Client: The patch I want to cover on this target mixes two kinds of chemistry. Greasy side chains from helices and strands lie close to acidic and other polar groups, and stretches of exposed backbone want hydrogen-bond partners. How does one binder satisfy all of that?

Consultant: By matching each spot separately: nonpolar side chains where the surface is nonpolar, opposite charge where it is charged, and polar groups that can reach the backbone. Which protein is it, and what is the starting point?

Client: The target is ribonuclease HII from Streptococcus agalactiae serotype V, an enzyme that cuts RNA in RNA–DNA hybrids. The binder is a nanobody, numbered straight along its chain.

Target sequence: MATIKEIKAILETIVDLKDKRWQEYQTDSRAGVQKAILQRKKNIQSDLDEEARLEQMLVYEKKLYIEHINLIAGIDEVGRGPLAGPVVAAAVILPPNCKIKHLNDSKKIPKKKHQEIYQNILDQALAVGIGIQDSQCIDDINIYEATKHAMIDAVSHLSVAPEHLLIDAMVLDLSIPQTKIIKGDANSLSIAAASIVAKVTRDKIMSDYDSTYPGYAFSKNAGYGTKEHLEGLQKYGITPIHRKSFEPIKSML

Starting nanobody: QVQLVESGGGLVQAGGSLRLSCAASGSISIIGFWGWYRQAPGKERELVAAINRSGYALYADSVKGRFTISRDNAKNTVYLQMNSLKPEDTAVYYCNFLATISSGGIQLLGYYWGKGTPVTVSS

Computed backbone of the complex, before any changes:
Amino acid sequence: MATIKEIKAILETIVDLKDKRWQEYQTDSRAGVQKAILQRKKNIQSDLDEEARLEQMLVYEKKLYIEHINLIAGIDEVGRGPLAGPVVAAAVILPPNCKIKHLNDSKKIPKKKHQEIYQNILDQALAVGIGIQDSQCIDDINIYEATKHAMIDAVSHLSVAPEHLLIDAMVLDLSIPQTKIIKGDANSLSIAAASIVAKVTRDKIMSDYDSTYPGYAFSKNAGYGTKEHLEGLQKYGITPIHRKSFEPIKSML
Amino acid sequence: QVQLVESGGGLVQAGGSLRLSCAASGSISIIGFWGWYRQAPGKERELVAAINRSGYALYADSVKGRFTISRDNAKNTVYLQMNSLKPEDTAVYYCNFLATISSGGIQLLGYYWGKGTPVTVSS
């Protein structure tokens, strides 16, 4: 009679909910065996659901694959809303049908998972480009134009020329064919990849600024107008990385 | 500091073979993808081949079936095996890779480019 540990090891080799081997263990009266079966079936179903979710996130890419367009750059930015720090854009080219487990809209991913998914993106990507526009640029040309410049810079840093751009809610002044996708980071795996790269990059920048300008909690809030950030503004005033064109900073001048 | 050393270029007869290599050294945190590019006189630099960390390779149409890109992660080295060479393959060949660099105490992704290695294919 096999031990519960031995049965768990066998169950880990089963990847199909319709595998004939389930029948062999379903009649085992031990609670530990029945719990192991239930947990394994749940894990298999979770993997199937994730595969289907990733397939759905490739809908825009697959339309381009049908047209023999395989070098697709997903583009997104982070940092339009903060009171401090840069806007950061990323451009990412993934291999065709690339599926990165758990990749989603960065807001739907627990922060503790961001670094793992970021590393997986870097392992799979064919090209990555980063564009950064600082608070001075944002003040000089506004946040909308600074975002466009950051995205154009990100594209220009790609070492593989993209054939097509998938862009979250924006069109760039480039001759490269483009598709604007509303909520693109939720609907395109390429844009989701770009959103994570941009987010991780900007979070590292703001964490370093927390060391340079203590008292604003930049490592926690990434420059967004949280209670701690606003308290720091009242206590220590405006730093060189604050966006002077944004309220409440503009009114403090 | 990051350094790239390309080697393996030279003069070869049409139909011949060359193997280019590019070794990276220095303070490198993460190497993502490698690429090979070439630039012929009076032309823009073009992609020849790229390879990601998992071994997925991309080739320009003009070199498919003749060129093979590979990487040795333990040696931080990328290779380009060039077979059935044609006079139109004559160019300076550049390698690059994506790595993390430090700027102002932060780690940013950056591209590093080699100085190039000339390849001449005679007819």

Consultant: One caution first: nothing here comes from the bench, and the structures and binding effects alike are computed predictions. In the starting model, the CDR2 residues N52 and R53 meet target residues Q124 and D123. L109 and Y111 in CDR3 cover the strand around target V128, and framework Y37 bonds to target S159.

Client: Start with CDR3. L109 packs against target L122, V128 and I130. How does the L109Y substitution alter the interaction between binder and target?

Consultant: The interaction is predicted to be greatly diminished, so the parent stays as it is. The model finds no placement for Y109 that can be trusted. A likely reason is that tyrosine brings extra bulk and a polar hydroxyl to a spot lined by nonpolar side chains.

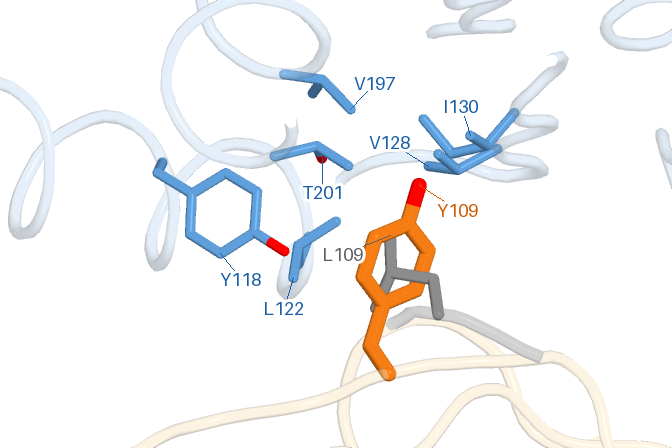
L109Y, with the old leucine in gray, the new tyrosine in orange and target residues including L122, V128 and I130 in blue. Only one of the repeated predictions is pictured each time, with dashes for its possible hydrogen bonds; the description keeps to bonds found in a majority of the models.

Client: Next, Y111, also in CDR3. Its side chain hydrogen-bonds to the backbone of target V128, and its ring rests on V128 and S159. Any predicted binding penalty from Y111F?

Consultant: Yes, a large one is predicted, and the mutation is not kept. The binding pose becomes uncertain, so no new contacts can be read from it. Phenylalanine keeps the aromatic ring but lacks the hydroxyl, which suggests that the polar end of Y111 matters.

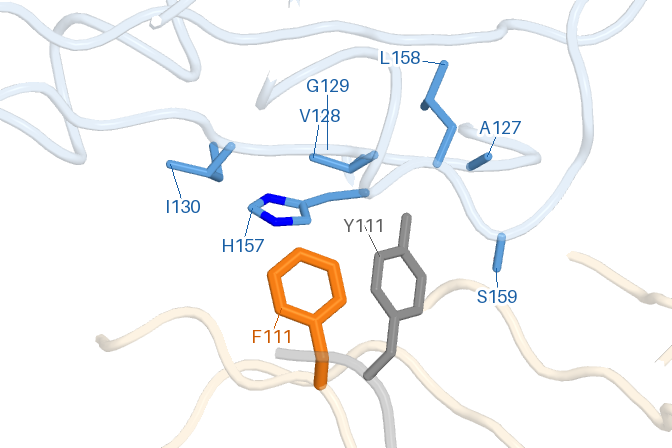
Y111F beside target residues V128, H157 and S159.

Client: What about the reverse, a polar side chain without the ring? Relative to the parent, would Y111N be expected to raise or lower binding to the target?

Consultant: Lower it, most likely, and by a wide predicted margin. N111 hydrogen-bonds to the backbone of target H157 instead, and the whole pose shifts. F33 lets go of target A127, Y37 loses its bond to the backbone of S159, and L47 no longer packs on V160. Asparagine is smaller and has no ring, so one new hydrogen bond probably can't make up for what goes. The parent keeps Y111.

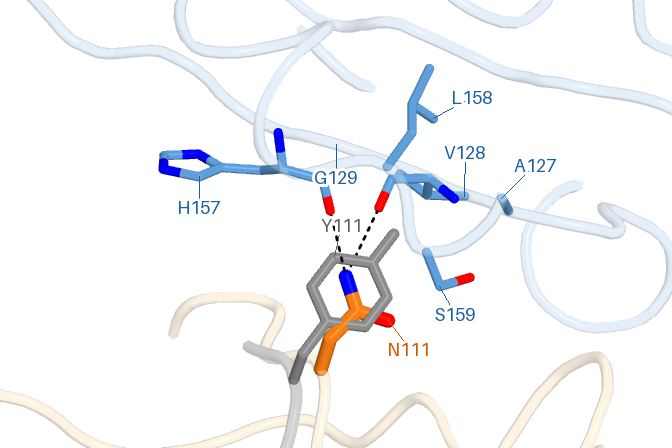
Y111N with target residues V128, H157 and S159.

Client: Back to L109 and its nonpolar neighbors, L122, V128 and I130. Is the L109D variant likely to gain or lose affinity for the target?

Consultant: Likely to lose affinity, and heavily, according to the prediction. The modelled interface is too uncertain to assign contacts to D109. Aspartate puts a negative charge among nonpolar side chains, which is probably costly. Leucine stays in the parent.

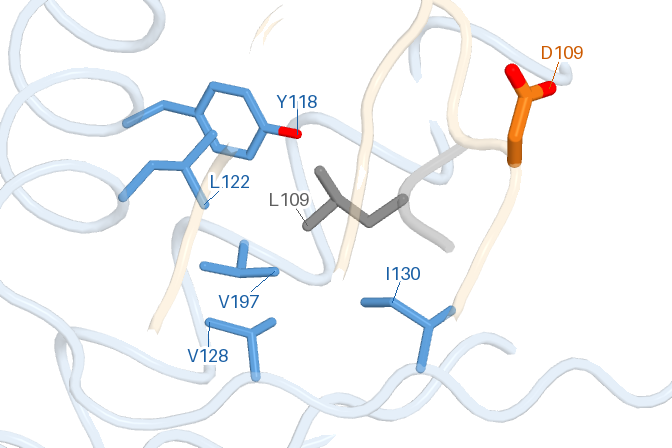
L109D laid onto the earlier design's pose, near target residues L122, V128 and I130.

Client: Now a double mutation in CDR2, N52L with R53G. N52 hydrogen-bonds to the backbone of target Q124 and packs on Q124 and L126. R53 forms a salt bridge with D123, packs on it, and shares a backbone-to-backbone hydrogen bond with it. Is the pair predicted to make the binder stick better?

Consultant: No, it is predicted to bind far worse, and neither mutation is kept. Neither new residue has a dependable position in the model. Together the changes remove a polar side chain and a positive charge that faces an acid, a plausible cause of the loss. This step can't say which of the two does more harm.

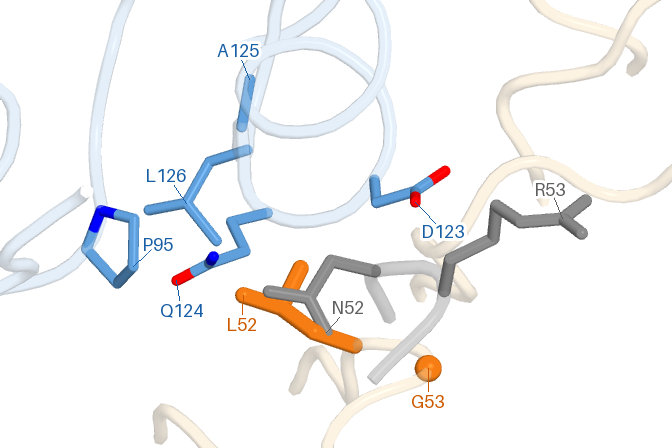
N52L and R53G beside target residues D123, Q124 and L126.

Client: S54 is next door, and its side chain hydrogen-bonds to target Q124. How does S54A alter the interaction?

Consultant: It is predicted to leave the interaction essentially unaltered. A54 only grazes target D123 and Q124, and the hydrogen bond is gone. That bond therefore seems to contribute little. With no gain to bank, the parent keeps its serine.

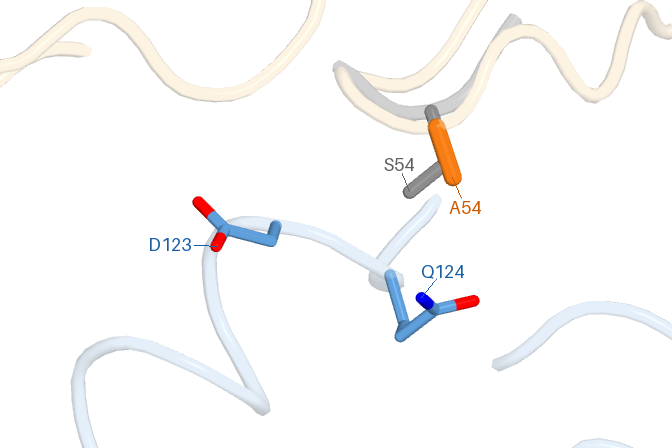
S54A with target residues D123 and Q124.

Client: Then two leucines at once. L58 in CDR2 packs on target L126, and L98 in CDR3 packs on target V128. Any predicted binding penalty from L58I plus L98I?

Consultant: Yes, a large penalty is predicted, and both leucines stay. The model can't settle on how this variant docks. Isoleucine is as nonpolar as leucine and about the same size, so the contacts don't explain the drop. Perhaps the different branching matters, but the two positions aren't separated here.

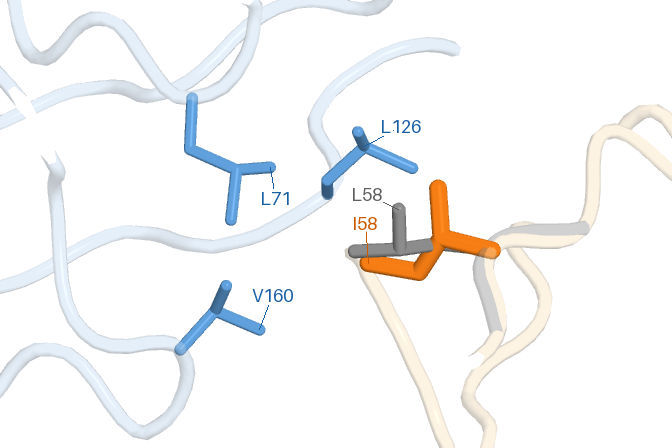
L58I laid onto the earlier design's pose, near target residues L71, L126 and V160.

Client: Consider G32Y in CDR1 together with S102T in CDR3. G32 comes only lightly near target L122, and S102 has no lasting contact with the target. Would the pair be expected to raise or lower binding relative to the parent?

Consultant: Raise it, most likely, and by a large predicted amount. Both mutations are carried forward into a new parent. Y32 hydrogen-bonds to target Q119 and packs on L122, while T102 still has no steady contact. Elsewhere, F33 reaches target A125, the backbone of Q107 bonds to K204, and Y111 adds a hydrogen bond to S159. The new tyrosine contacts are a plausible source of the gain, but the mutations arrive together, so the credit stays shared.

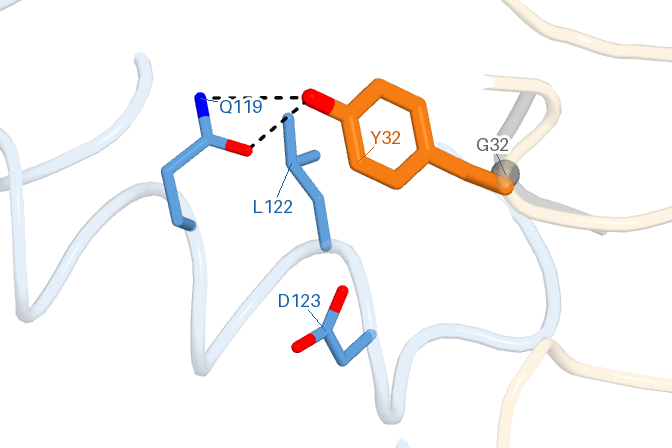
G32Y beside target residues Q119, L122 and D123.

Client: With Y32 now bonded to Q119 and packed on L122, is Y32I likely to gain or lose affinity?

Consultant: Likely to lose affinity, by a large predicted margin. I32 still packs on target L122, but the hydrogen bond to Q119 disappears, and F33 loses its contact with A125. Nonpolar contact alone seems insufficient here; tyrosine's polar group probably helps. Y32 remains in the parent.

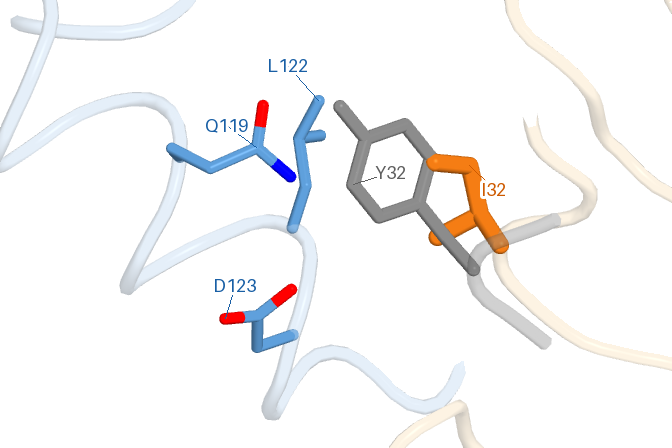
Y32I with target residues Q119, L122 and D123.

Client: Another pair: S54D and Y111K. In the current parent, S54 sits lightly against target D123 and Q124. Y111 hydrogen-bonds to the backbone of V128 and to S159, and packs on S159. Is this pair predicted to make the binder stick better?

Consultant: No, the prediction is much worse binding, and the parent is unchanged. The model gives no reliable location for either new side chain. D54 would put a negative charge near the acidic D123, and K111 gives up the aromatic ring. Either could hurt, and this step doesn't divide the blame.

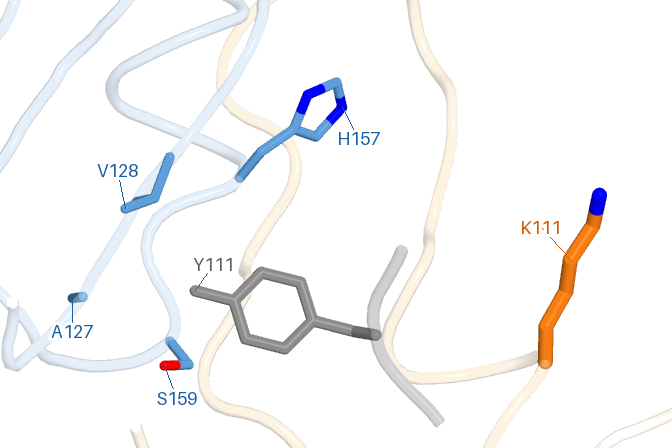
Y111K laid onto the earlier design's pose, near target residues V128, H157 and S159.

Client: Y56I with Y111N, then. Y56 in CDR2 packs on target P95, P96 and L126, and Y111 has the contacts just described. How does this pair alter the interaction?

Consultant: The interaction is predicted to be strongly diminished, so neither mutation is adopted. I56 merely brushes P95. N111 hydrogen-bonds to the backbone of V128 and H157. There are some gains: S54 bonds to the backbone of D123, L108 packs on I205, and L109 packs on V128. But F33 loses A125 and A127, and Y37 loses its bond to the backbone of S159. Two aromatic rings go at once, which probably costs more than the new contacts return. Y111N also fares badly alone, so the share due to Y56I is unknown.

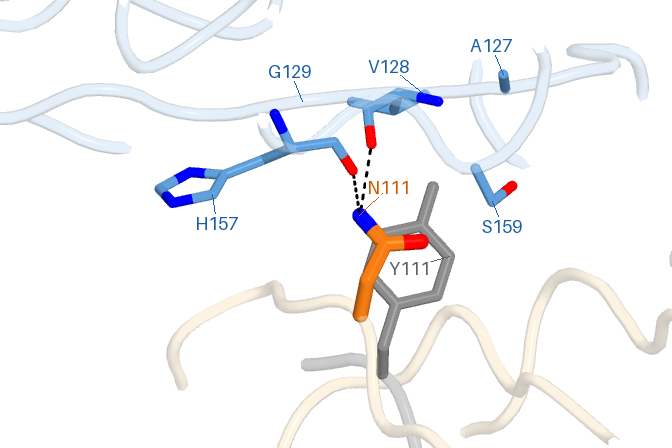
Y111N beside target residues V128, H157 and S159.

Client: R53 by itself now. It still has the salt bridge, the packing and the backbone-to-backbone hydrogen bond with target D123. Any predicted binding penalty from R53I?

Consultant: Yes, a large one is predicted, and R53 stays. I53 still packs on D123, but the salt bridge and the backbone bond are both absent. N52 also stops packing on Q124, and Y111 loses its bond to S159. An uncharged side chain can't pair with an acid, which likely accounts for part of the loss.

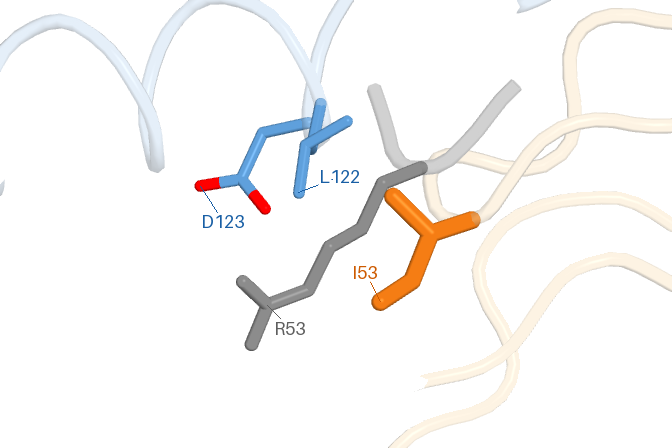
R53I with target residues L122 and D123.

Client: Also in CDR3, I106 packs on target D208. Would I106M be expected to raise or lower binding relative to the parent?

Consultant: Lower it, most likely; the predicted drop is plain, though not among the largest. M106 makes only slight contact with target K204 and D208. Both side chains are nonpolar, so polarity offers no explanation; looser packing is all the contacts suggest. The parent keeps isoleucine.

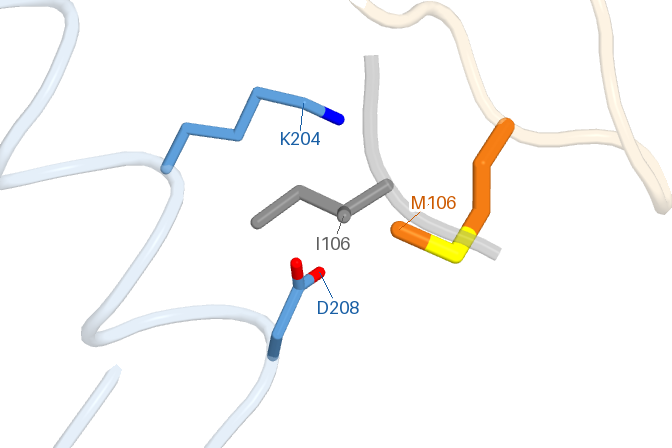
I106M near target residues K204 and D208, with the old binder laid onto the new pose.

Client: Take S54D alone, with S54 still only lightly touching D123 and Q124. Is it likely to gain or lose affinity?

Consultant: Likely to lose affinity, and by a lot, in the prediction. The docking is again unresolved, so D54 has no contacts worth naming. Repulsion between its negative charge and target D123 is a reasonable inference, especially since uncharged alanine is tolerated at this position. Serine stays.

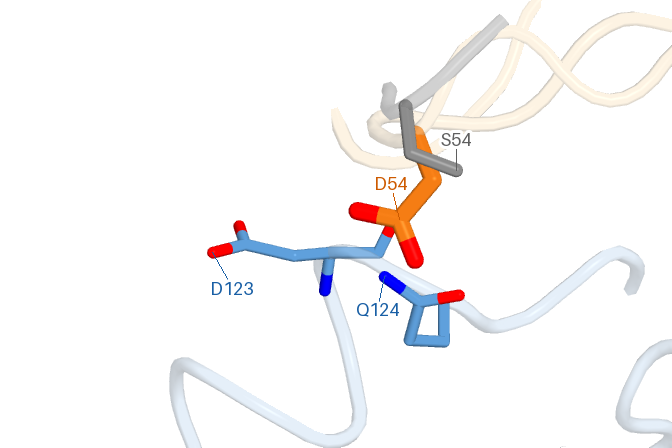
S54D laid onto the earlier design's pose, near target residues D123 and Q124.

Client: In CDR1, F33 packs on target A125, L126, A127 and V128. Is F33P predicted to make the binder stick better?

Consultant: Yes, it is predicted to improve binding, by a clear but not huge margin. F33P is carried forward, so the parent now has P33. P33 packs only on L126, and the backbone bond from Q107 to K204 is lost. Fewer contacts with a better prediction means the contacts don't explain this result.

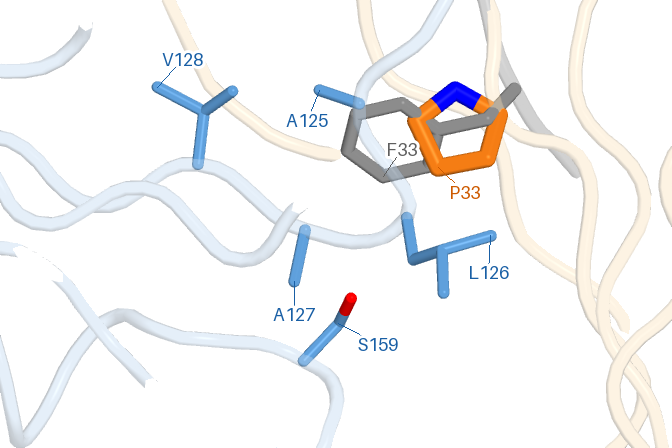
F33P beside target residues A125, L126, A127 and V128.

Client: Y111 once more, with its bonds to the V128 backbone and S159 and its packing on S159. How does Y111P alter the interaction?

Consultant: The interaction is predicted to be severely diminished, and the parent doesn't change. No trustworthy arrangement emerges for P111. Proline has neither the aromatic ring nor the hydroxyl, so losing both is the likely problem.

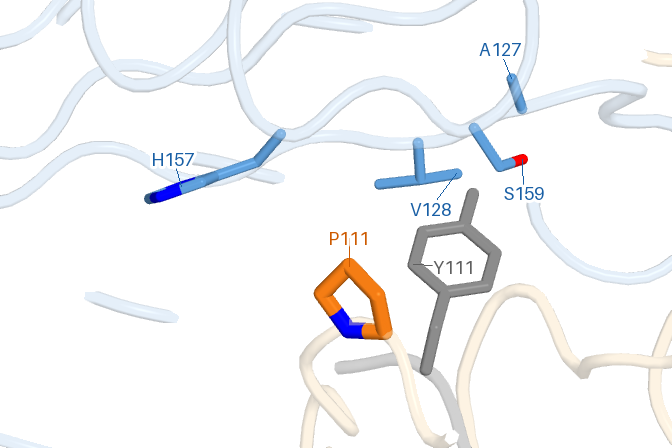
Y111P laid onto the earlier design's pose, near target residues V128, H157 and S159.

Client: And N52R? N52 hydrogen-bonds to the backbone of target Q124 and packs on that residue. Any predicted binding penalty?

Consultant: Yes, a large penalty is predicted, so N52 stays. The model leaves R52 without a credible pose. Arginine is much larger than asparagine and carries a charge, and this spot probably has little tolerance for one or both.

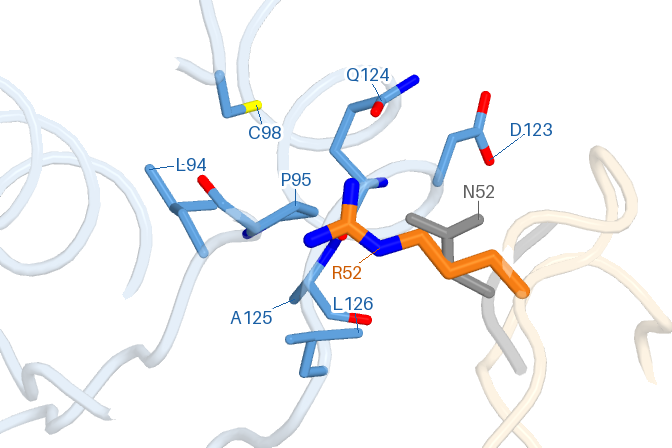
N52R laid onto the earlier design's pose, near target residues P95, D123, Q124 and L126.

Client: Which design stands best overall, then?

Consultant: The parent carrying G32Y, S102T and F33P. It is predicted to bind far better than the starting nanobody, with a confidently modelled interface.

Best design: QVQLVESGGGLVQAGGSLRLSCAASGSISIIYPWGWYRQAPGKERELVAAINRSGYALYADSVKGRFTISRDNAKNTVYLQMNSLKPEDTAVYYCNFLATITSGGIQLLGYYWGKGTPVTVSS

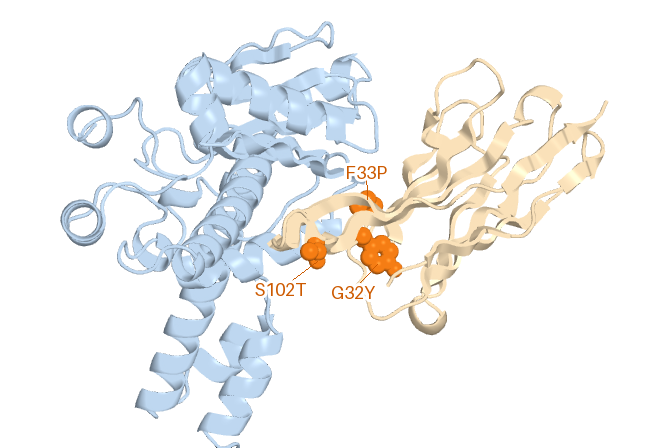
The whole complex, with the target in pale blue, the binder in pale orange and the side chains changed from the start as orange spheres.

Client: So what does this target want from a binder?

Consultant: The predictions favor a polar, correctly charged CDR2 edge beside a nonpolar core. At 53, keep arginine to pair with target D123. At 52, keep asparagine for the backbone of Q124; arginine fares badly there in the predictions, and so does leucine when paired with R53G. At 54, a small uncharged residue suffices, while a negative charge so close to D123 is best avoided.

In CDR3, 111 calls for tyrosine, with both ring and hydroxyl: phenylalanine, asparagine and proline are each predicted to do far worse alone, as is lysine alongside S54D. Position 109 wants leucine near target L122, not tyrosine or aspartate. Isoleucine is favored over methionine at 106. Leucines at 58 and 98 look worth keeping, as does Y56 against P95, P96 and L126, though those positions are tested only in pairs.

In CDR1, tyrosine is favored over isoleucine at 32. Its advantage over glycine is tied up with S102T, and its contact with Q119 is not among those listed in the final model, where I31 packs on L122. Proline is favored over phenylalanine at 33, for reasons the contacts leave open. That is a useful warning: counting contacts alone would miss it.